An isoleucine near the end of a β-strand, just before a glycine-rich loop, marked the site studied on a DUF4426 domain-containing protein from Xanthomonadaceae. The binder was a 70-residue minibinder. Every structure and outcome below reflects how a prediction model saw the interface, and none was measured at the bench.

Target sequence: MRKMPLSLALLLAACGSPPPQRRWLDRTGHAVRAANEDPTHGIRGHFVLMVRSIGQRHDLGYLNSETDYRHQTNLTIAMKTATMRQVAKRLGVEPGQLRGRRLVVLGQAQRMRIAFIDGQGRPTGKYYCQTHVRVEHPTLVEFAPD

Starting binder sequence: MTLEEKAIKVFKKLKKKHPKIKGAQLFQMKSSDGKPDNELNLFNPDDDDIDENSPEITIDKDSDDYKELE

Backbone model:
């Protein structure tokens, strides 16, 4: 007859809604691949990365896992510069000192398609993909344990 | 209207305010709650070495222009 899968599934439902599945993604290539396999929803979890480069535009900051952020295994942690300063302050460093540190980031890695529009407002047909984890609260970033 | 058509409309509106803008990147993303959280970053698209981490202008998320990208 059947094993006990229905009874087990009912017990899980009776304990309330299951929490969102969280993964511990300690290799950025695995995180990028996982996000690419479900681009509509991305992948939620704890992401471990070495920060190899830092970018900034206006009020946004980026922590990249590769020196070349266009590398196929690059994972970008994106946050407002104010949030990045709060992360750095909470961790006891200056924002630039996050470079070269191992971090754990709780969030959702999403594949994003970046389309280009020319100066006349015409689509160019050019695009690029990146994998981002958006951080909206400074408590979502910690130094990775050794 | 498609998201790209909305972005082109917003781009043309913003180019009137900022006539030196030469192009844009349209980012399709979602926030943590699954709602659209798209971005339009305005820069020079004719440069093959476009640095998407350093745009000239970003759209304020509180603005009417941002709401049109939803």
């Amino acid at each position: 007859m059947r094993k006990m899968p229905l009874s087990l599934a009912l017990l899980l439902a009776a304990c309330g809604s299951p929490p969102p599945q969280r993964r511990w993604l300690d290799r950025t290539g695995h995180a990028v691949r996982a996000a690419n396999e479900d681009p509509t929803h991305g992948i939620r979890g704890h992401f471990v990365l070495m920060v190899r480069s830092i970018g900034q535009r206006h009020d946004l900051g980026y922590l990249n896992s590769e020196t070349d952020y266009r590398h196929q295994t690059n994972l970008t942690i994106a946050m407002k510069t104010a949030t990045m300063r709060q992360v750095a302050k909470r961790l006891g460093v200056e924002p630039g000192q996050l470079r070269g540190r191992r971090l754990v980031v709780l969030g959702q890695a999403q594949r994003m398609r970046i389309a280009f529009i020319d100066g006349q407002g015409r689509p160019t047909g050019k695009y690029y993909c990146q994998t981002h984890v958006r951080v909206e609260h400074p408590t979502l970033v910690e130094f990775a344990p050794d | 209207m498609t998201l790209e058509e909305k972005a082109i409309k917003v781009f043309k509106k913003l180019k009137k305010k900022h006539p030196k803008i030469k192009g844009a990147q349209l980012f399709q993303m979602k926030s943590s709650d699954g709602k659209p959280d798209n971005e339009l970053n305005l820069f020079n698209p004719d440069d093959d070495d476009i640095d998407e981490n350093s745009p000239e202008i970003t759209i304020d998320k509180d603005s009417d222009d941002y709401k049109e990208l939803e």

That isoleucine was I117. In the starting model, the binder's first strand paired with the target backbone from R113 to G119, while its helix covered target I117, G121 and P123. All edits were made to the binder, each set on the best design so far, called the baseline.

## Design 1

With K15->V, L26->R and D37->N, the design underperformed the starting baseline in silico. Binder L26 had shared backbone hydrogen bonding with target A115, D37 had formed a salt bridge with target R134, and K15 had only grazed target G119. The variant could not be placed reliably. Neutralizing D37 or charging the paired strand may have been responsible.

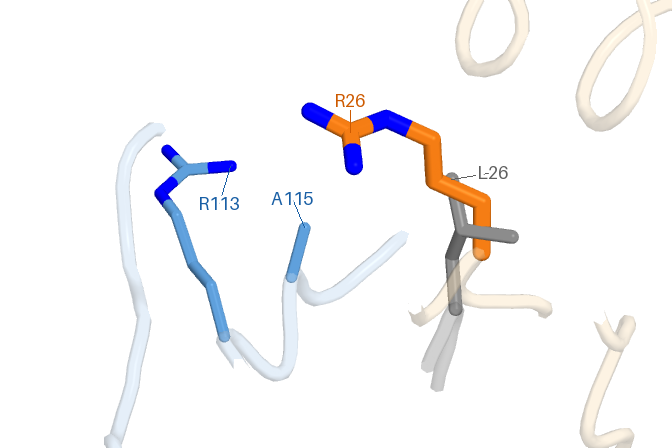
L26->R near target R113 and A115, overlaid on the earlier pose, with the old side chain gray, the new one orange and target residues blue. Dashes in these pictures mark polar contacts in a single prediction; the discussion ignores those that don't recur across predictions.

## Design 2

E4->A underperformed in silico. Binder E4, early in the helix, had rested against target P123, and the alanine variant had no dependable pose. The longer side chain may have been needed to reach the proline ring.

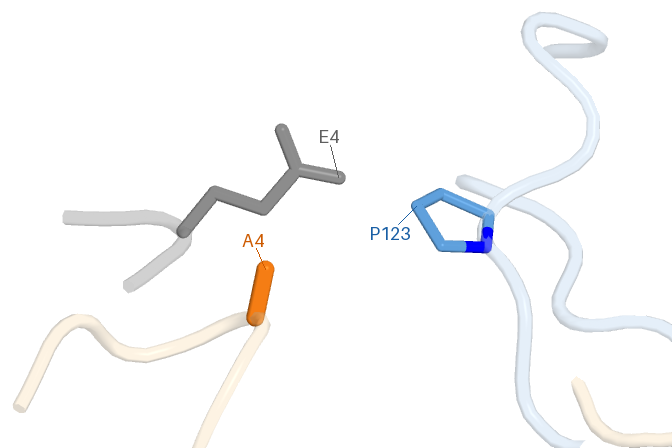
E4->A beside target P123.

## Design 3

F43->W with E52->Q performed on par with the baseline in silico and was not kept. Neither aromatic at binder position 43, in the second strand, held a steady target contact. Loop residue E52 had contacted target Y69, Y128 and Q130, whereas glutamine lay against Y62 and Y69 and hydrogen-bonded to N64 and the Q56 backbone. Neighboring contacts also shifted, suggesting that this loop had comparable alternative arrangements.

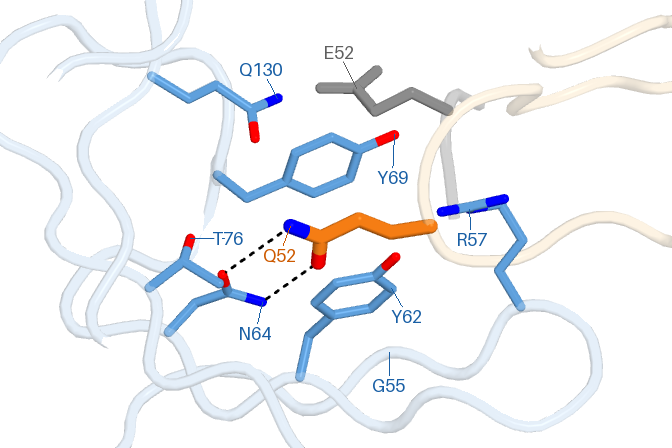
E52->Q near target Y62, N64, Y69 and Q130, with the old binder overlaid on the new pose.

## Design 4

The combination of Q25->L, S32->L and D49->A underperformed in silico. Binder Q25, in the paired strand, had lain against target I114 and F116, while loop residues S32 and D49 had only brushed target Q108 and R70, respectively. Leucine might seem suited to Q25's nonpolar neighbors, but no reliable pose emerged to show which edit was at fault.

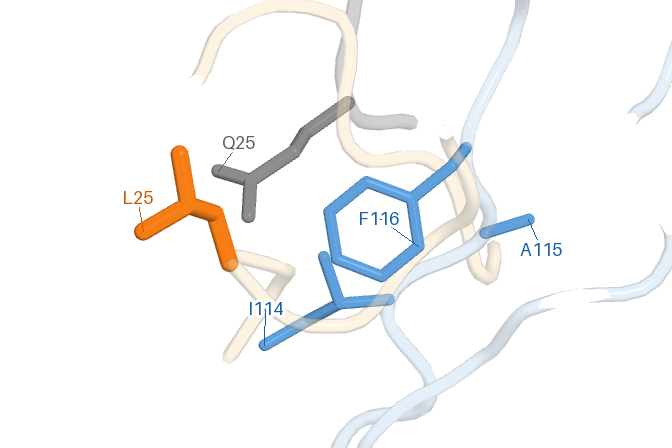
Q25->L near target I114, A115 and F116, overlaid on the earlier pose.

## Design 5

On its own, F11->L underperformed in silico. The ring of binder F11 had extended from the helix over target I117, G119 and G121, and with leucine the pose became uncertain. Glycines leave the backbone exposed, and a flat ring probably covered it better than a branched side chain could.

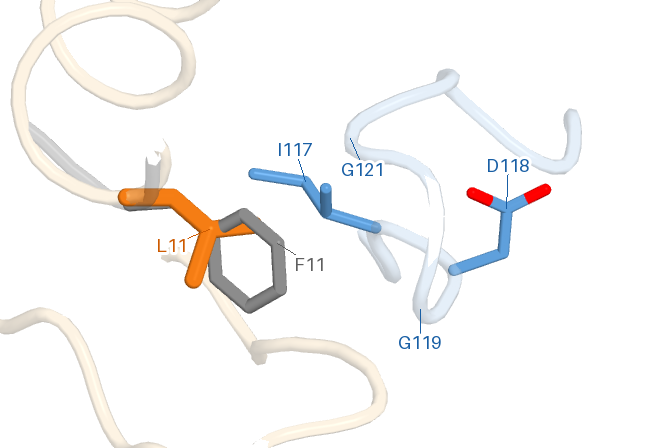
F11->L near target I117, G119 and G121, overlaid on the earlier pose.

## Design 6

K30->N and D47->P together outperformed the baseline in silico by a wide margin, and both were carried forward. In the binder's loops, N30 settled against target T40, which lysine had hardly reached, and P47 met target F116, where aspartate had lacked a steady contact. Binder D48 also packed against target F116 and K126, while I50 and D51 lost contacts. A shorter polar side chain and a stiffer loop may each have helped, but their effects were not separated.

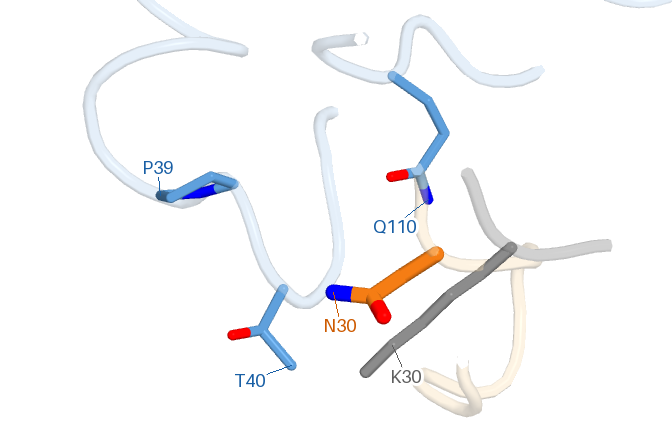
K30->N near target P39, T40 and Q110.

## Design 7

The design carrying K15->H and Q25->G underperformed the new baseline in silico. Binder H15 remained as marginal to target G119 as lysine had been. G25 gave up glutamine's packing against target I114 and F116, and binder D48 also left F116. Glycine was the likelier cause, since it removes a side chain and tends to destabilize strands.

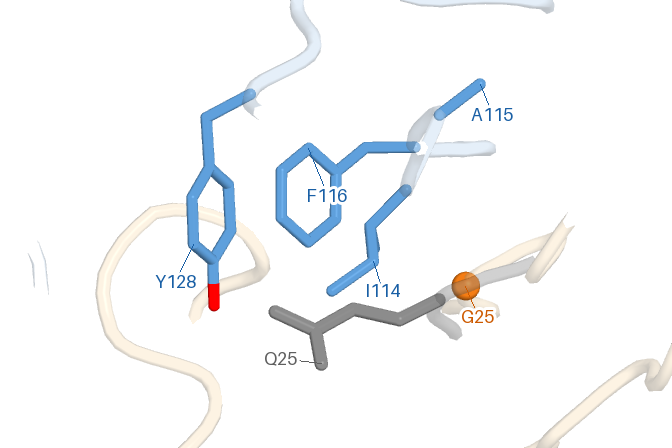
Q25->G near target I114, A115 and F116.

## Design 8

K12->T, M29->W and S32->I underperformed heavily in silico. Shortening binder K12 removed the helix's contact from that position to target G121, and I32 lost serine's hydrogen bond to target Q108, which had involved backbone atoms. W29 retained methionine's contacts with target Q110 and M112 and also reached H132 and R134. That wider footprint did not rescue the combination.

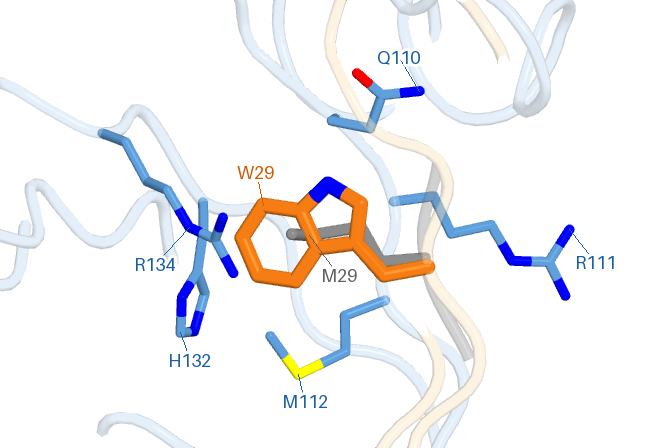
M29->W near target Q110, M112, H132 and R134.

## Design 9

G34->Q with E52->K also underperformed the baseline by a wide margin in silico. The binder adopted a different pose, in which Q34 lacked glycine's faint contact with target T40 and K52 only skimmed target R113. E52 had made no steady contact in this baseline, so local contacts explained little. Reduced loop flexibility or the charge reversal may have mattered.

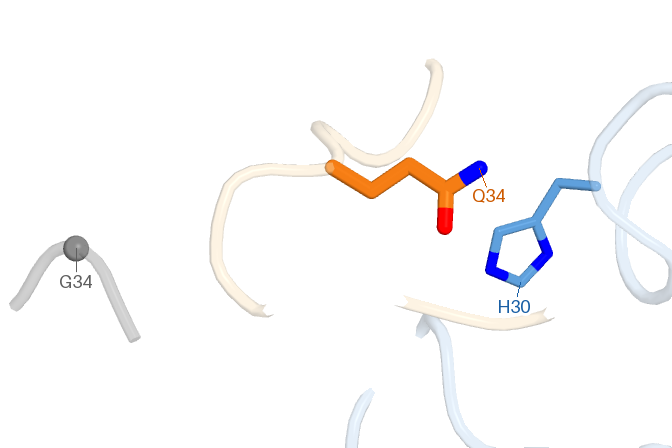
G34->Q with target H30, the old binder overlaid on the new pose.

## Design 10

Combining G23->S, S54->Y and P55->L produced a design that underperformed severely in silico. Binder P55 had sat against target R57 and H58, with a backbone hydrogen bond to H58. S54 had lightly touched the same region, and G23 had skirted target I117 to G119. No trustworthy pose remained, possibly because larger side chains crowded these places.

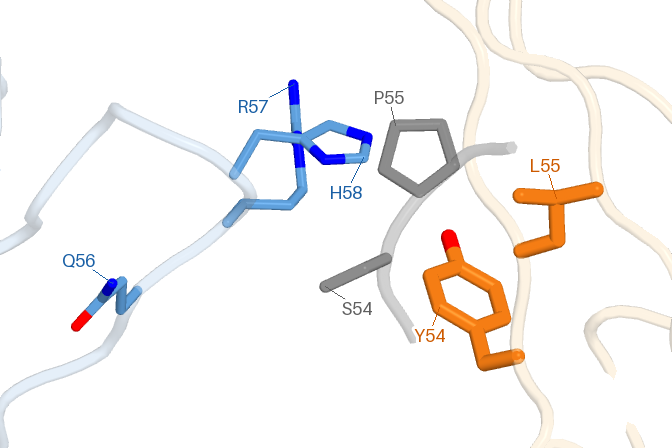
S54->Y and P55->L near target Q56, R57 and H58, overlaid on the earlier pose.

## Design 11

The single edit Q28->M underperformed sharply in silico. Binder M28 preserved the backbone pairing with target R113 and packed against R113 and A115, but lost glutamine's additional hydrogen bond to R113. Binder P47 and D48 also lost their packing on the target. A polar amide appeared to suit the arginine's surroundings better than a nonpolar chain.

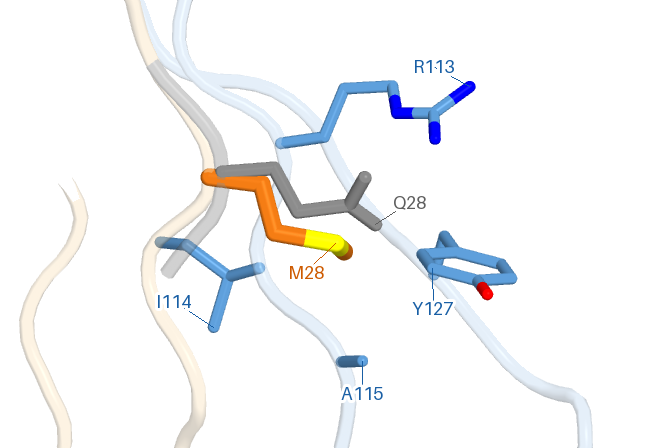
Q28->M near target R113, I114 and A115.

## Design 12

F27->Q outperformed the baseline in silico and was carried forward. In the paired strand, binder F27 had contacted target M112 and I114, while glutamine retained only M112. Packing of binder P47 on target F116 and of D48 on target K126 also disappeared. The contacts did not explain the gain, although an amide may be better suited than a ring to a position near target R57.

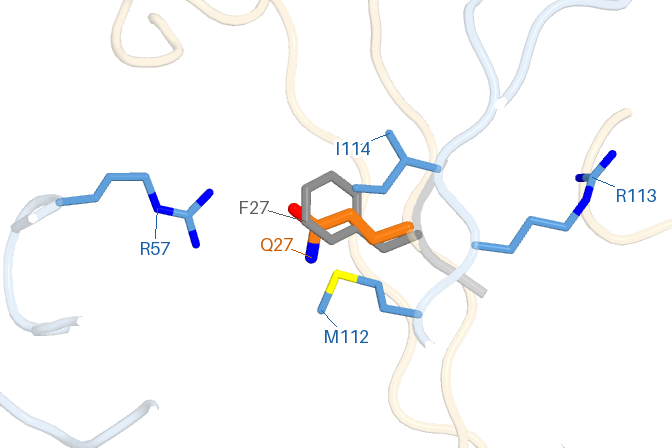
F27->Q near target R57, M112 and I114.

## Design 13

With F11->L, G23->V and L26->I, the design underperformed drastically in silico. It had no reliable pose, leaving unconfirmed both binder residue 11's cover of target I117, G119 and G121 and residue 26's pairing with target A115. F11->L had already been unfavorable alone, and valine may have added crowding where G23 passed the target loop.

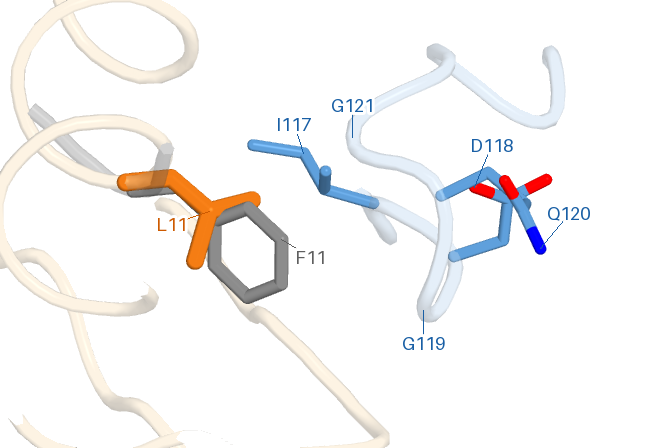
F11->L near target I117 to G121, overlaid on the earlier pose.

## Design 14

F11->Y, S32->P and I50->A jointly outperformed the baseline in silico, and all were carried forward. Binder Y11 kept the ring's contacts with target I117, G119 and G121 and added a hydrogen bond to the G119 backbone, plausibly through its hydroxyl. P32 packed against target Q108, which serine had only grazed in this baseline. Binder position 50 had no steady contact before or after. The individual contributions were not resolved.

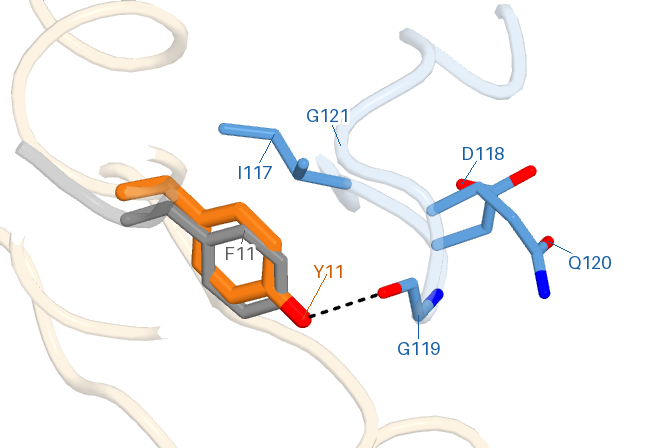
F11->Y near target I117, G119 and G121.

## Design 15

The set Q28->M, D37->Y and E52->G greatly underperformed in silico. Binder Y37 replaced the salt bridge to target R134 with a glancing contact, and position 52 stayed free of steady contacts. M28 kept the backbone pairing with target R113, but had been costly alone. Because Q28 showed only backbone hydrogen bonding in this baseline, any preference for glutamine probably went beyond one particular bond.

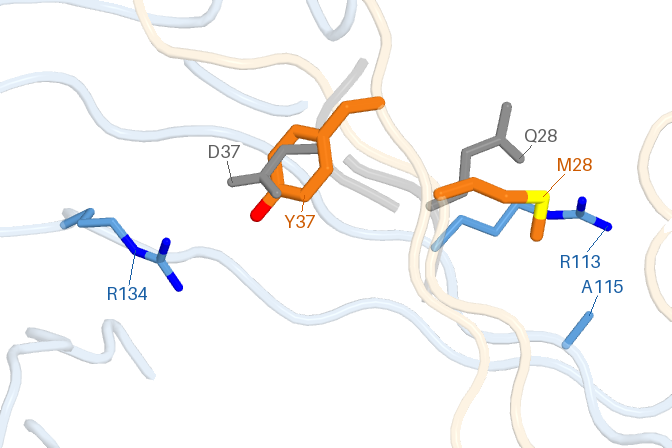
Q28->M and D37->Y near target R113, A115 and R134.

## Design 16

M29->S with E52->G roughly matched the baseline in silico and was not adopted. Binder S29 still touched target M112, and exchanged methionine's packing on Q110 for a hydrogen bond to the R111 backbone. G52 had no steady contact, while binder S54 gained one with target H58. Position 29 therefore did not seem to require bulk.

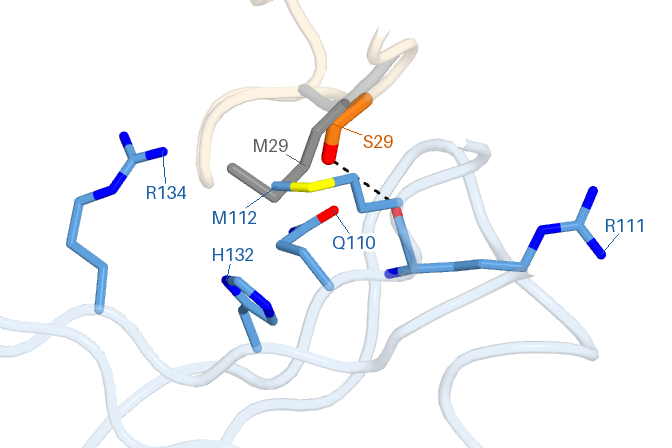
M29->S near target Q110, R111 and M112.

## Design 17

Y11->F, D37->Y and P55->F underperformed in silico. Binder F11 kept its packing but lost the hydrogen bond to target G119, Y37 lost the salt bridge to target R134, and F55 lost proline's contact with target R57. Binder E39's salt bridge to R57 also disappeared. New polar contacts from binder K15, N30 and D48 apparently did not compensate.

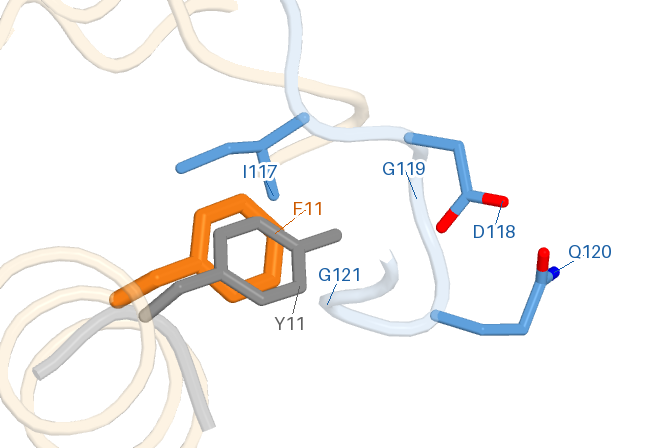
Y11->F near target I117, G119 and G121.

## Final design

Design 14 was the best overall. It carried F11->Y, F27->Q, K30->N, S32->P, D47->P and I50->A, far outperformed the starting binder in silico, and had a confidently predicted interface.

Final binder sequence: MTLEEKAIKVYKKLKKKHPKIKGAQLQQMNSPDGKPDNELNLFNPDPDDADENSPEITIDKDSDDYKELE

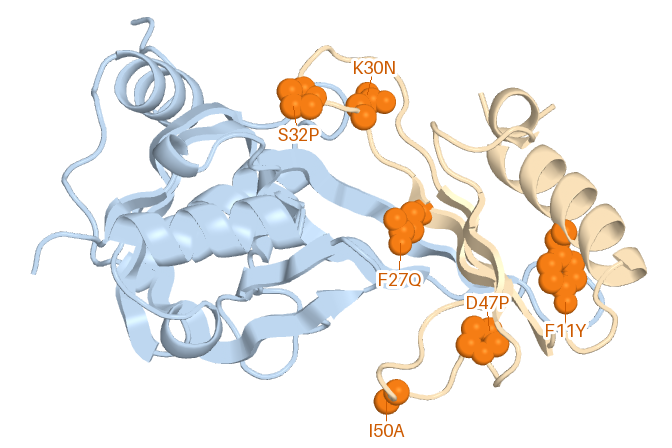
The final complex, with the target pale blue, the binder pale orange and side chains that differ from the start as orange spheres.

## What the predictions favored

The predictions favored a binder strand paired through K22, A24, L26 and Q28 with target G119, I117, A115 and R113. Along it, glutamine was preferred to phenylalanine at 27 and to methionine at 28, and Q25 covered target I114 and F116. On the helix, the preferred residues were an aromatic at 11, with tyrosine able to bond to target G119, and a side chain at 4 long enough to reach target P123. Binder I8 and K12 completed that surface.

At the margins, the best model placed compact binder residues N30, P32 and P55 against target T40, Q108 and R57, and paired acidic D37 and E39 with target R134 and R57. Support for these came from grouped edits or modelled contacts.

The clearest edits to avoid were E4->A, F11->L and Q28->M, each unfavorable alone. Removing the charge at binder 37, enlarging G23, or replacing Q25 or P55 occurred only in underperforming combinations. Added hydrophobic contact was not in itself a guide to better predicted binding.